The starting design is a nanobody of 112 residues, set against a bacterial winged helix-turn-helix domain-containing protein. No binder described here has been made or tested, and both the structures and the binding effects are predictions.

Target sequence: MPNLVFTPVPHGTVYDAKILSFCYYQAHKVSEIAEYLGVSDSTYFRKQVLENLAENQYLERSKVLRAVYYKTNPKMVRIQ

Starting design: EVQLVESGGGLVQAGGSLRLSCVASGITLEDNVLAWYRQPPGNERDWVATIFERTTNYADSVKGRFTVSRDNAKNTLYLQMNSLEPEDTATYYCWDFQNDIWGQGTLVTVSS

Predicted structure:
């Protein structure tokens, strides 16, 4: 997984860098991201962490079947 | 040949306003992630604001007082600074994130 450079995330969390690196090359569903980070797939995680990144355009959200997926927006990051 | 040039800095009294401009040449700003940073005297460069498309983000210290915007027709990034405080005294730099290019900076001095 790449080390990424990006501008500060408003109301960001300690998870932001790992999420963006994990989702850089392929989209992941919420349960996979939560498992990678070792955190619960909670309403807090979905709303305050993932949706915060998506609302600020660091992540692109998509829905495939019934699962929500996130992929890092390549315009918002650079590989270091 | 690629340049970002800031202007609009100067001396202003506390409570006052300034508008900074950052004009790009050799590149087009339209689809880029753009930011303002500032470097207070004797300190490190601190993030101020970011703009990408319609999304704007601000450091807590300037939120509600500063507004970043872009005029694509003029290839120019702006920073409107209102309710200025002495702690806003710094050299202000614009940054094109994609190209990793900085301007030369423009000095803002806020007197009490």
């Amino acid at each position: 997984m790449p080390n990424l450079v990006f501008t500060p995330v408003p109301h960001g969390t300690v998870y932001d860098a790992k999420i963006l690196s994990f989702c850089y090359y392929q989209a992941h569903k919420v349960s996979e991201i939560a498992e990678y980070l070792g955190v619960s797939d909670s309403t807090y995680f979905r709303k305050q962490v993932l949706e915060n990144l998506a609302e600020n355009q660091y992540l692109e959200r998509s829905k495939v079947l019934r699962a929500v997926y996130y992929k890092t927006n390549p315009k918002m990051v650079r590989i270091q | 040949e690629v340049q970002l040039v800031e202007s609009g800095g100067g001396l202003v009294q506390a409570g006052g306003s300034l508008r900074l401009s950052c004009v790009a040449s050799g590149i087009t700003l339209e689809d880029n992630v753009l930011a303002w940073y500032r470097q207070p005297p004797g300190n490190e460069r601190d993030w101020v604001a970011t703009i990408f498309e319609r999304t704007t983000n601000y450091a807590d210290s300037v939120k509600g007082r500063f507004t970043v915007s872009r005029d694509n027709a003029k290839n120019t990034l702006y920073l409107q600074m209102n309710s200025l405080e002495p702690e806003d005294t710094a050299t202000y730099y614009c940054w094109d994130f994609q190209n990793d290019i900085w301007g030369q900076g423009t000095l803002v001095t806020v007197s009490s």

Residues are numbered sequentially along each chain, not by an antibody scheme. The binder sits mostly on target loops, together with helical N56, K75 and M76. From CDR3, F97 lies against target V5, F6, M76, V77 and R78 and makes a backbone hydrogen bond to that arginine. Binder D100 forms a salt bridge with the same arginine, and binder Q98 hydrogen-bonds to the backbone of target K75.

From CDR2, F52 covers target Q57, K75 and M76, while E53 and T55 hydrogen-bond to target Q57. Binder V33 rests on target M76, and binder T50, W47 and N57 meet target T7, P8 and P10, respectively.

Step 1 introduces D31S/Q98F, and predicted binding is far worse than that of the starting design. Binder D31 only grazes target K75, but serine removes a negative charge near that lysine, and the phenylalanine side chain cannot reproduce the hydrogen bond of Q98. The variant cannot be placed reliably on the target, so these lost polar groups are only a possible explanation. The starting design stays.

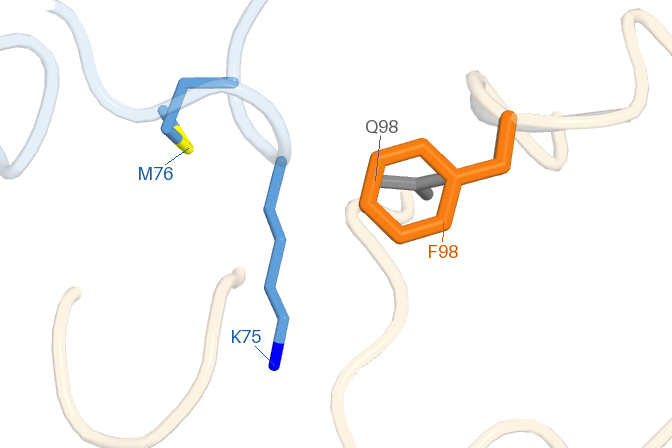
Q98F beside target K75 and M76, with the old side chain gray, the new one orange and target residues blue. Each close-up shows one of several predicted models, with close polar atoms joined by dashes; some don't hold up in repeat predictions, and the text doesn't count them.

Step 2, L34M/T56I, looks like an upgrade in the computed comparison. Neither position holds a steady contact with the target, before or after. Elsewhere, binder D31 gains a backbone hydrogen bond to target K75, binder T50 hydrogen-bonds to target T7, and binder T55 settles against target Q57. The effect is presumably indirect, perhaps a small adjustment of the binding loops. Both replacements are carried forward.

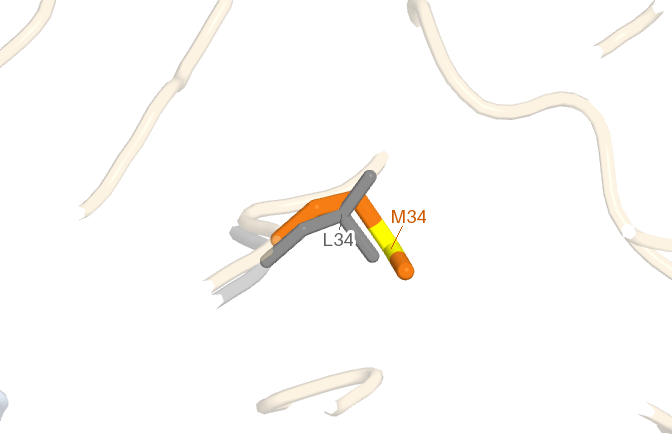
L34M, with no target residue close enough to be drawn.

Under N57Y/D100E, in step 3, the expected affinity falls below that of the best design so far. The new tyrosine keeps the contact with target P10 and hydrogen-bonds to target T7 and Y58, while the glutamate preserves the salt bridge with target R78. However, binder T50 loses its hold on target T7, and binder D31 its bond to target K75. The longer side chains may make their contacts at the expense of others. Neither is kept.

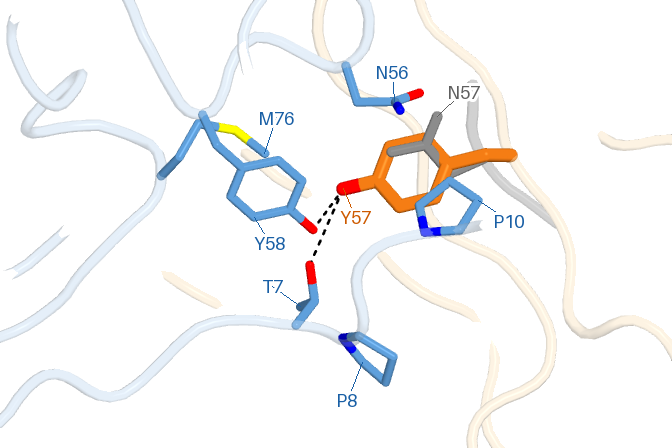
N57Y among target T7, P8, P10, N56, Y58 and M76.

Step 4 brings T50R/W95R, and the interface is predicted to become weaker. Binder R50 still hydrogen-bonds to target T7 and also reaches target Y58 and M76. Binder R95, though, puts a positive charge near target R78, where tryptophan made only a glancing contact. The hydrogen bonds from binder F97 and Q98 disappear, which suggests that repulsion unsettles CDR3. The pair is dropped.

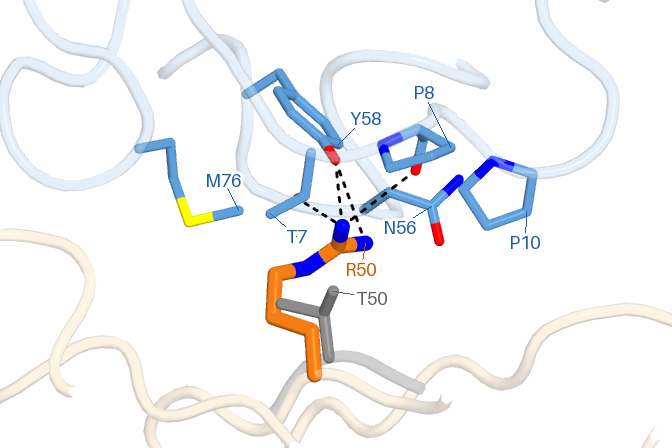
T50R with target T7, Y58, M76 and neighboring residues.

In step 5, V33Y/E53T is computed to make the nanobody bind far worse, and no dependable arrangement of the complex emerges. In the best design so far, the compact V33 touches target M76 and E53 hydrogen-bonds to target Q57. Tyrosine may be too bulky for the first site, or threonine too short for the second, but the step cannot separate the two. Both are discarded.

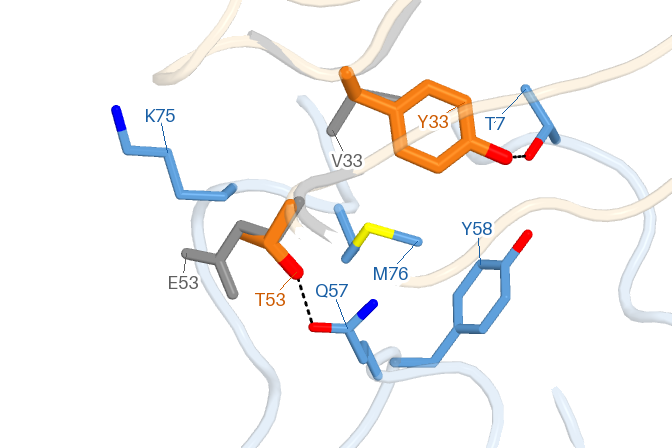
V33Y/E53T near target T7, Q57, Y58, K75 and M76.

Following R54T/Q98N, in step 6, the target is expected to be bound far better than by the best design so far. Binder position 54 has no lasting target contact with either side chain. Asparagine, one methylene shorter than glutamine, keeps the hydrogen bond to the backbone of target K75.

Around it the interface rearranges. Binder F52 gains a backbone hydrogen bond to target Q57, binder N57 trades packing for a hydrogen bond with target N56, and binder F97 reaches target T7, while binder T50 and E53 give up their hydrogen bonds. The shorter amide may allow a closer fit, although removing the arginine could matter too. Both replacements are retained.

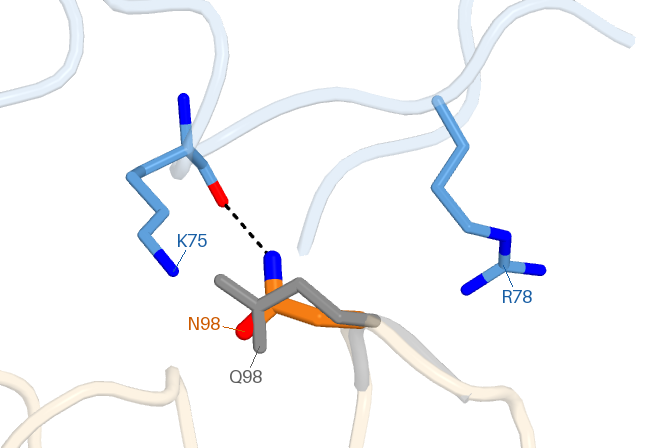
Q98N beside target K75 and R78.

Step 7 combines F52Y/N57G/W95Y, and modelled binding is better than that of the best design so far. Binder Y52 preserves the contacts of phenylalanine with target Q57, K75 and M76. Glycine largely withdraws from target P10 and N56, but binder W47 now meets that proline, and binder T50 recovers its hydrogen bond to target T7. Binder Y95 hydrogen-bonds to target R78, plausibly because its hydroxyl offers an acceptor that tryptophan lacks. All three go forward, sharing the credit.

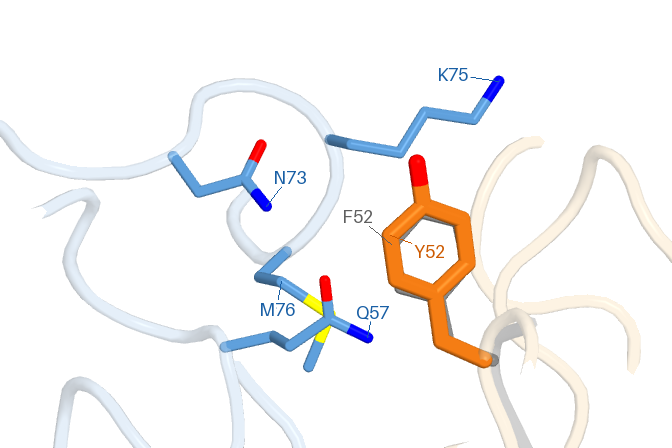
F52Y with target Q57, N73, K75 and M76.

Step 8, Y52D/D100G, looks like a large downgrade in silico. Aspartate removes the ring that lies across target Q57, K75 and M76, and glycine removes the charge that pairs with target R78. The variant has no trustworthy placement, but losing contacts in both CDR2 and CDR3 is a likely cause. The design from step 7 remains.

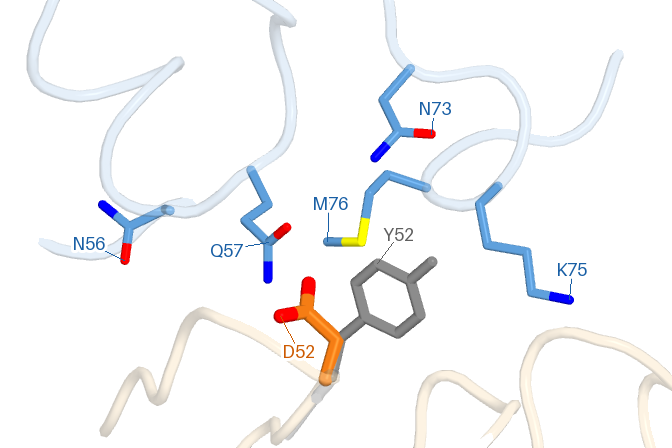
Y52D laid onto the earlier design's pose, near target N56, Q57, N73, K75 and M76.

Under D31N/D100F, in step 9, predicted affinity drops steeply. The best design so far has D31 bonded through the backbone to target K75 and D100 paired with target R78. These replacements take a negative charge away from beside each basic residue, which may spoil the electrostatic match. How the variant would sit is unclear, and it is set aside.

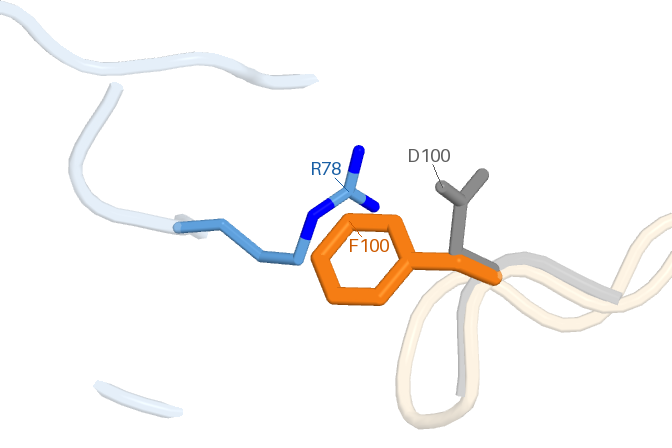
D100F laid onto the earlier design's pose, beside target R78.

Step 10 introduces V33F/Y52W, and the interface is expected to become much weaker. Binder V33 and Y52 both lean on target K75 and M76, so enlarging them together may overfill a shared space. That would agree with step 5, which also puts a ring at position 33, though neither variant gives a reliable structure in which to see crowding. Valine and tyrosine stay.

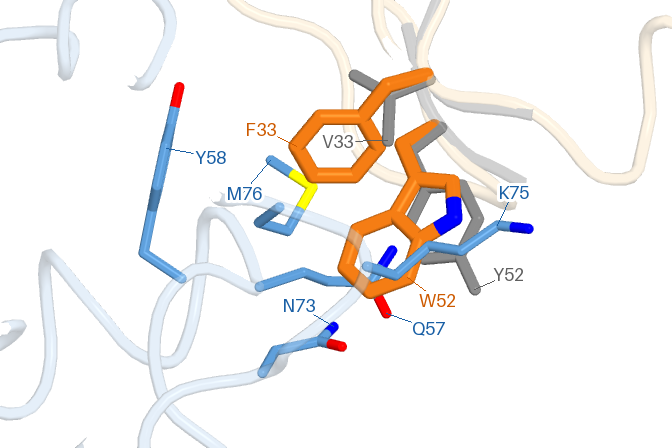
V33F/Y52W laid onto the earlier design's pose, with target Q57, Y58, N73, K75 and M76.

In step 11, T50V/Y58H is predicted to make the nanobody bind far worse. Valine resembles threonine in shape and touches target T7, but has no hydroxyl to bond with it. The binder's Y58 only brushes target P10, and histidine makes no steady contact. Binder V33, W47 and T55 each lose some packing, although T55 gains a hydrogen bond to the backbone of target N56. Since step 6 fares well without the T50 hydrogen bond, its loss alone hardly explains so large a fall. The pair is not kept.

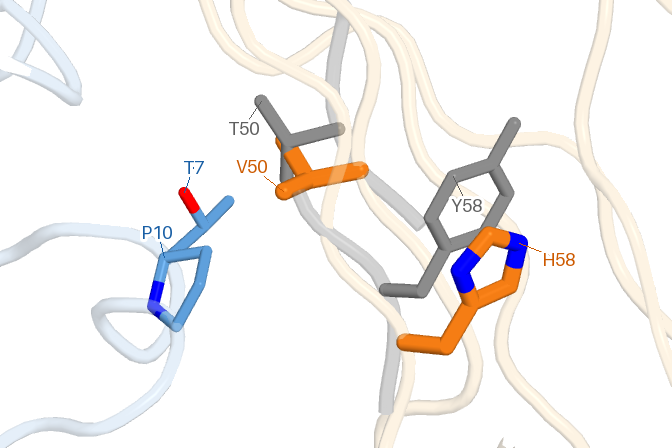
T50V/Y58H near target T7 and P10.

Following F97W/N98R, in step 12, the target is computed to be bound far less well, with no convincing docked position. Binder F97 nestles among target V5, F6, T7, M76, V77 and R78, where the larger indole may not fit. Arginine at binder position 98 exchanges a short, hydrogen-bonded amide for a long cation next to target K75. Either could be responsible, and neither is adopted.

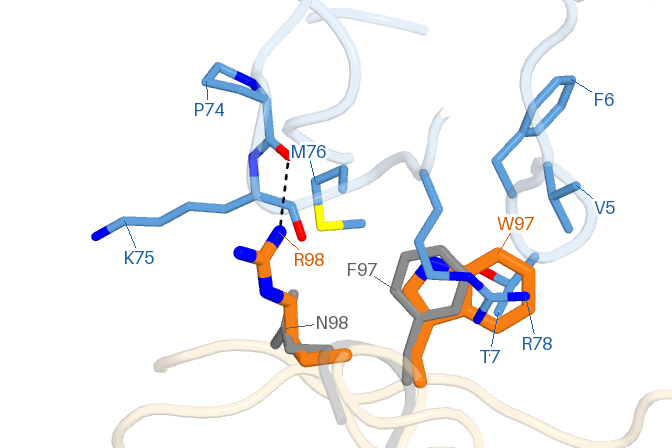
F97W/N98R among target V5, F6, T7, P74, K75, M76 and R78.

Step 13 makes Y52T/N98E, and predicted binding is far worse than that of the best design so far. Binder E98 and D31 both form salt bridges with target K75, and binder T54 takes over from T55 in bonding to target Q57. Yet position 52 loses its packing against K75 and its backbone hydrogen bond to Q57, and position 98 no longer bonds to the lysine's backbone. Charge pairing with a flexible lysine appears to be a poor substitute for that close fit. The variant is discarded.

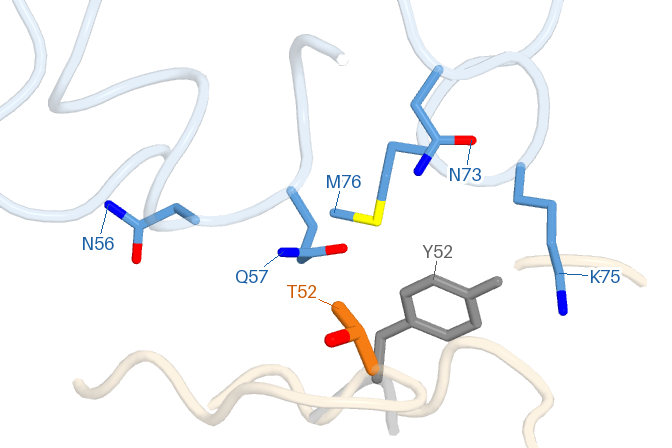
Y52T with target N56, Q57, N73, K75 and M76.

Step 14, Y52D/D100E, comes out of the calculation as a large downgrade, and its position on the target is uncertain. Unlike step 8, it leaves an acid available for target R78, which points toward the missing ring over target Q57, K75 and M76. Glutamate is not cleared, however, since it also appears in the poorer variant of step 3. Binder Y52 and D100 remain.

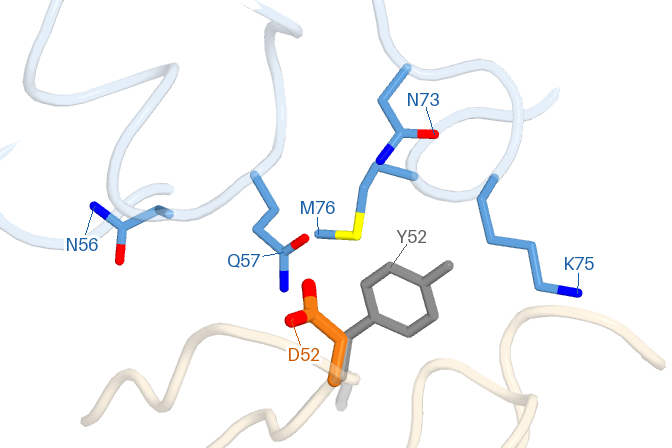
Y52D superposed on the earlier design's pose, beside target N56, Q57, N73, K75 and M76.

Under D31M/Y95H/N98S, in step 15, the modelled affinity moves downward. Binder M31 keeps the backbone hydrogen bond to target K75, as a main-chain interaction can. Histidine loses the tyrosine's bond to target R78, and serine gives up the asparagine's bond and packing at target K75, which also parts from binder V33. The two shorter side chains probably fail to reach their partners. None of the three is retained.

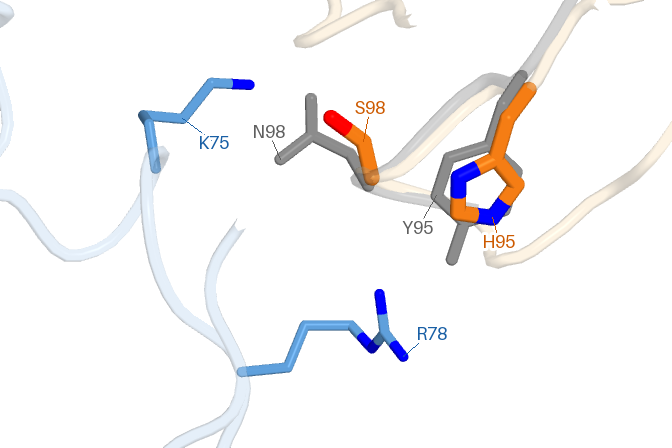
Y95H/N98S near target K75 and R78.

Step 16 brings N32D/Y95R/N98Q, and the interface is predicted to become much weaker. Binder position 32 loses only a faint contact with target K75. Glutamine still bonds to that lysine's backbone, but neither it nor binder V33 packs against the residue. Binder R95 replaces a hydrogen bond to target R78 with a nearby like charge, as in step 4. Repulsion and a looser fit probably both contribute, and the set is dropped.

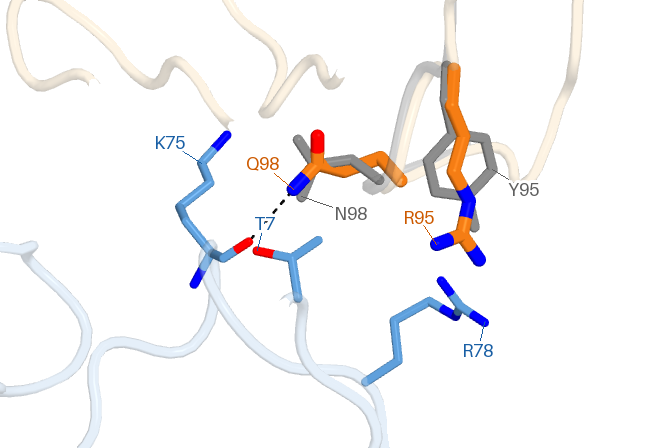
Y95R/N98Q with target T7, K75 and R78.

In step 17, N32M/T50K is expected to make the nanobody bind worse. Methionine, like asparagine, only skims target K75. Lysine abandons the hydrogen bond to target T7 and lies against target Y58. Binder Y52 loses its backbone hydrogen bond to target Q57 as binder E53 gains a bond there, suggesting that the long side chain shifts CDR2. Neither replacement is kept.

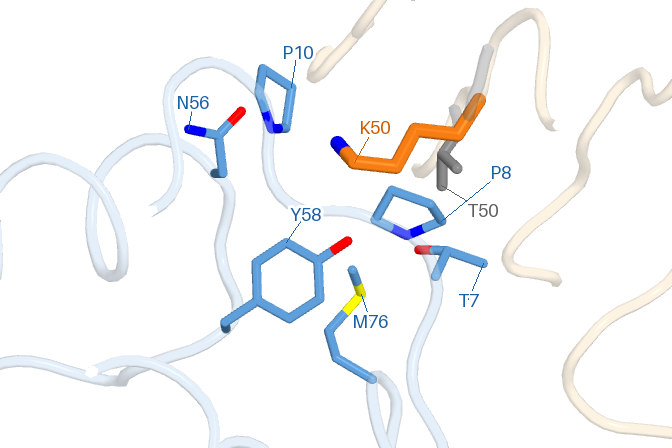
T50K among target T7, P8, P10, N56, Y58 and M76.

The best design overall is the one from step 7. It carries L34M/F52Y/R54T/T56I/N57G/W95Y/Q98N, has a confidently modelled interface, and is predicted to bind far better than the start.

Final design: EVQLVESGGGLVQAGGSLRLSCVASGITLEDNVMAWYRQPPGNERDWVATIYETTIGYADSVKGRFTVSRDNAKNTLYLQMNSLEPEDTATYYCYDFNNDIWGQGTLVTVSS

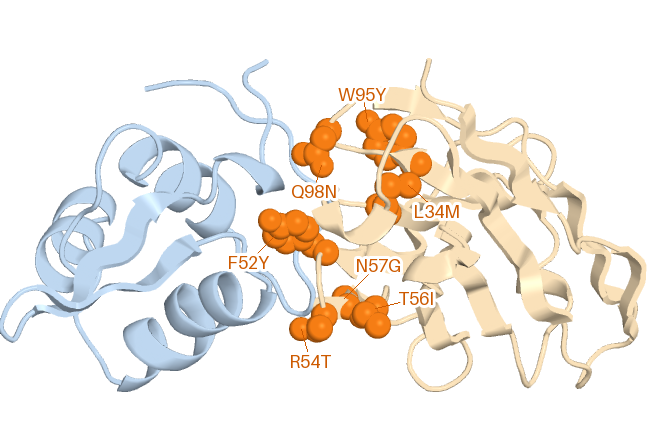
The whole final complex, with the target pale blue, the binder pale orange and side chains that differ from the start as orange spheres.

Against this target, the predictions favor aromatic packing around M76, bordered by polar groups that meet Q57, K75 and R78. On the binder, that means phenylalanine at 97, tyrosine or phenylalanine at 52, and a compact valine at 33. Target R78 is best served by binder D100 and Y95, and target K75 by the short amide of binder N98 and a backbone bond with binder D31. Binder T50, W47 and T55 complete the interface at target T7, the prolines P8 and P10, and Q57, respectively.

The predictions disfavor a positive charge at binder position 95 or 98, loss of the acid at 100 or the ring at 52, larger side chains at 33 and 97, and long basic ones at 50. Because every replacement comes with others, these preferences are inferred from combinations. Across them, new hydrogen bonds or salt bridges do not guarantee better predicted binding, and the favored designs keep the aromatic contacts intact while adjusting the residues around them.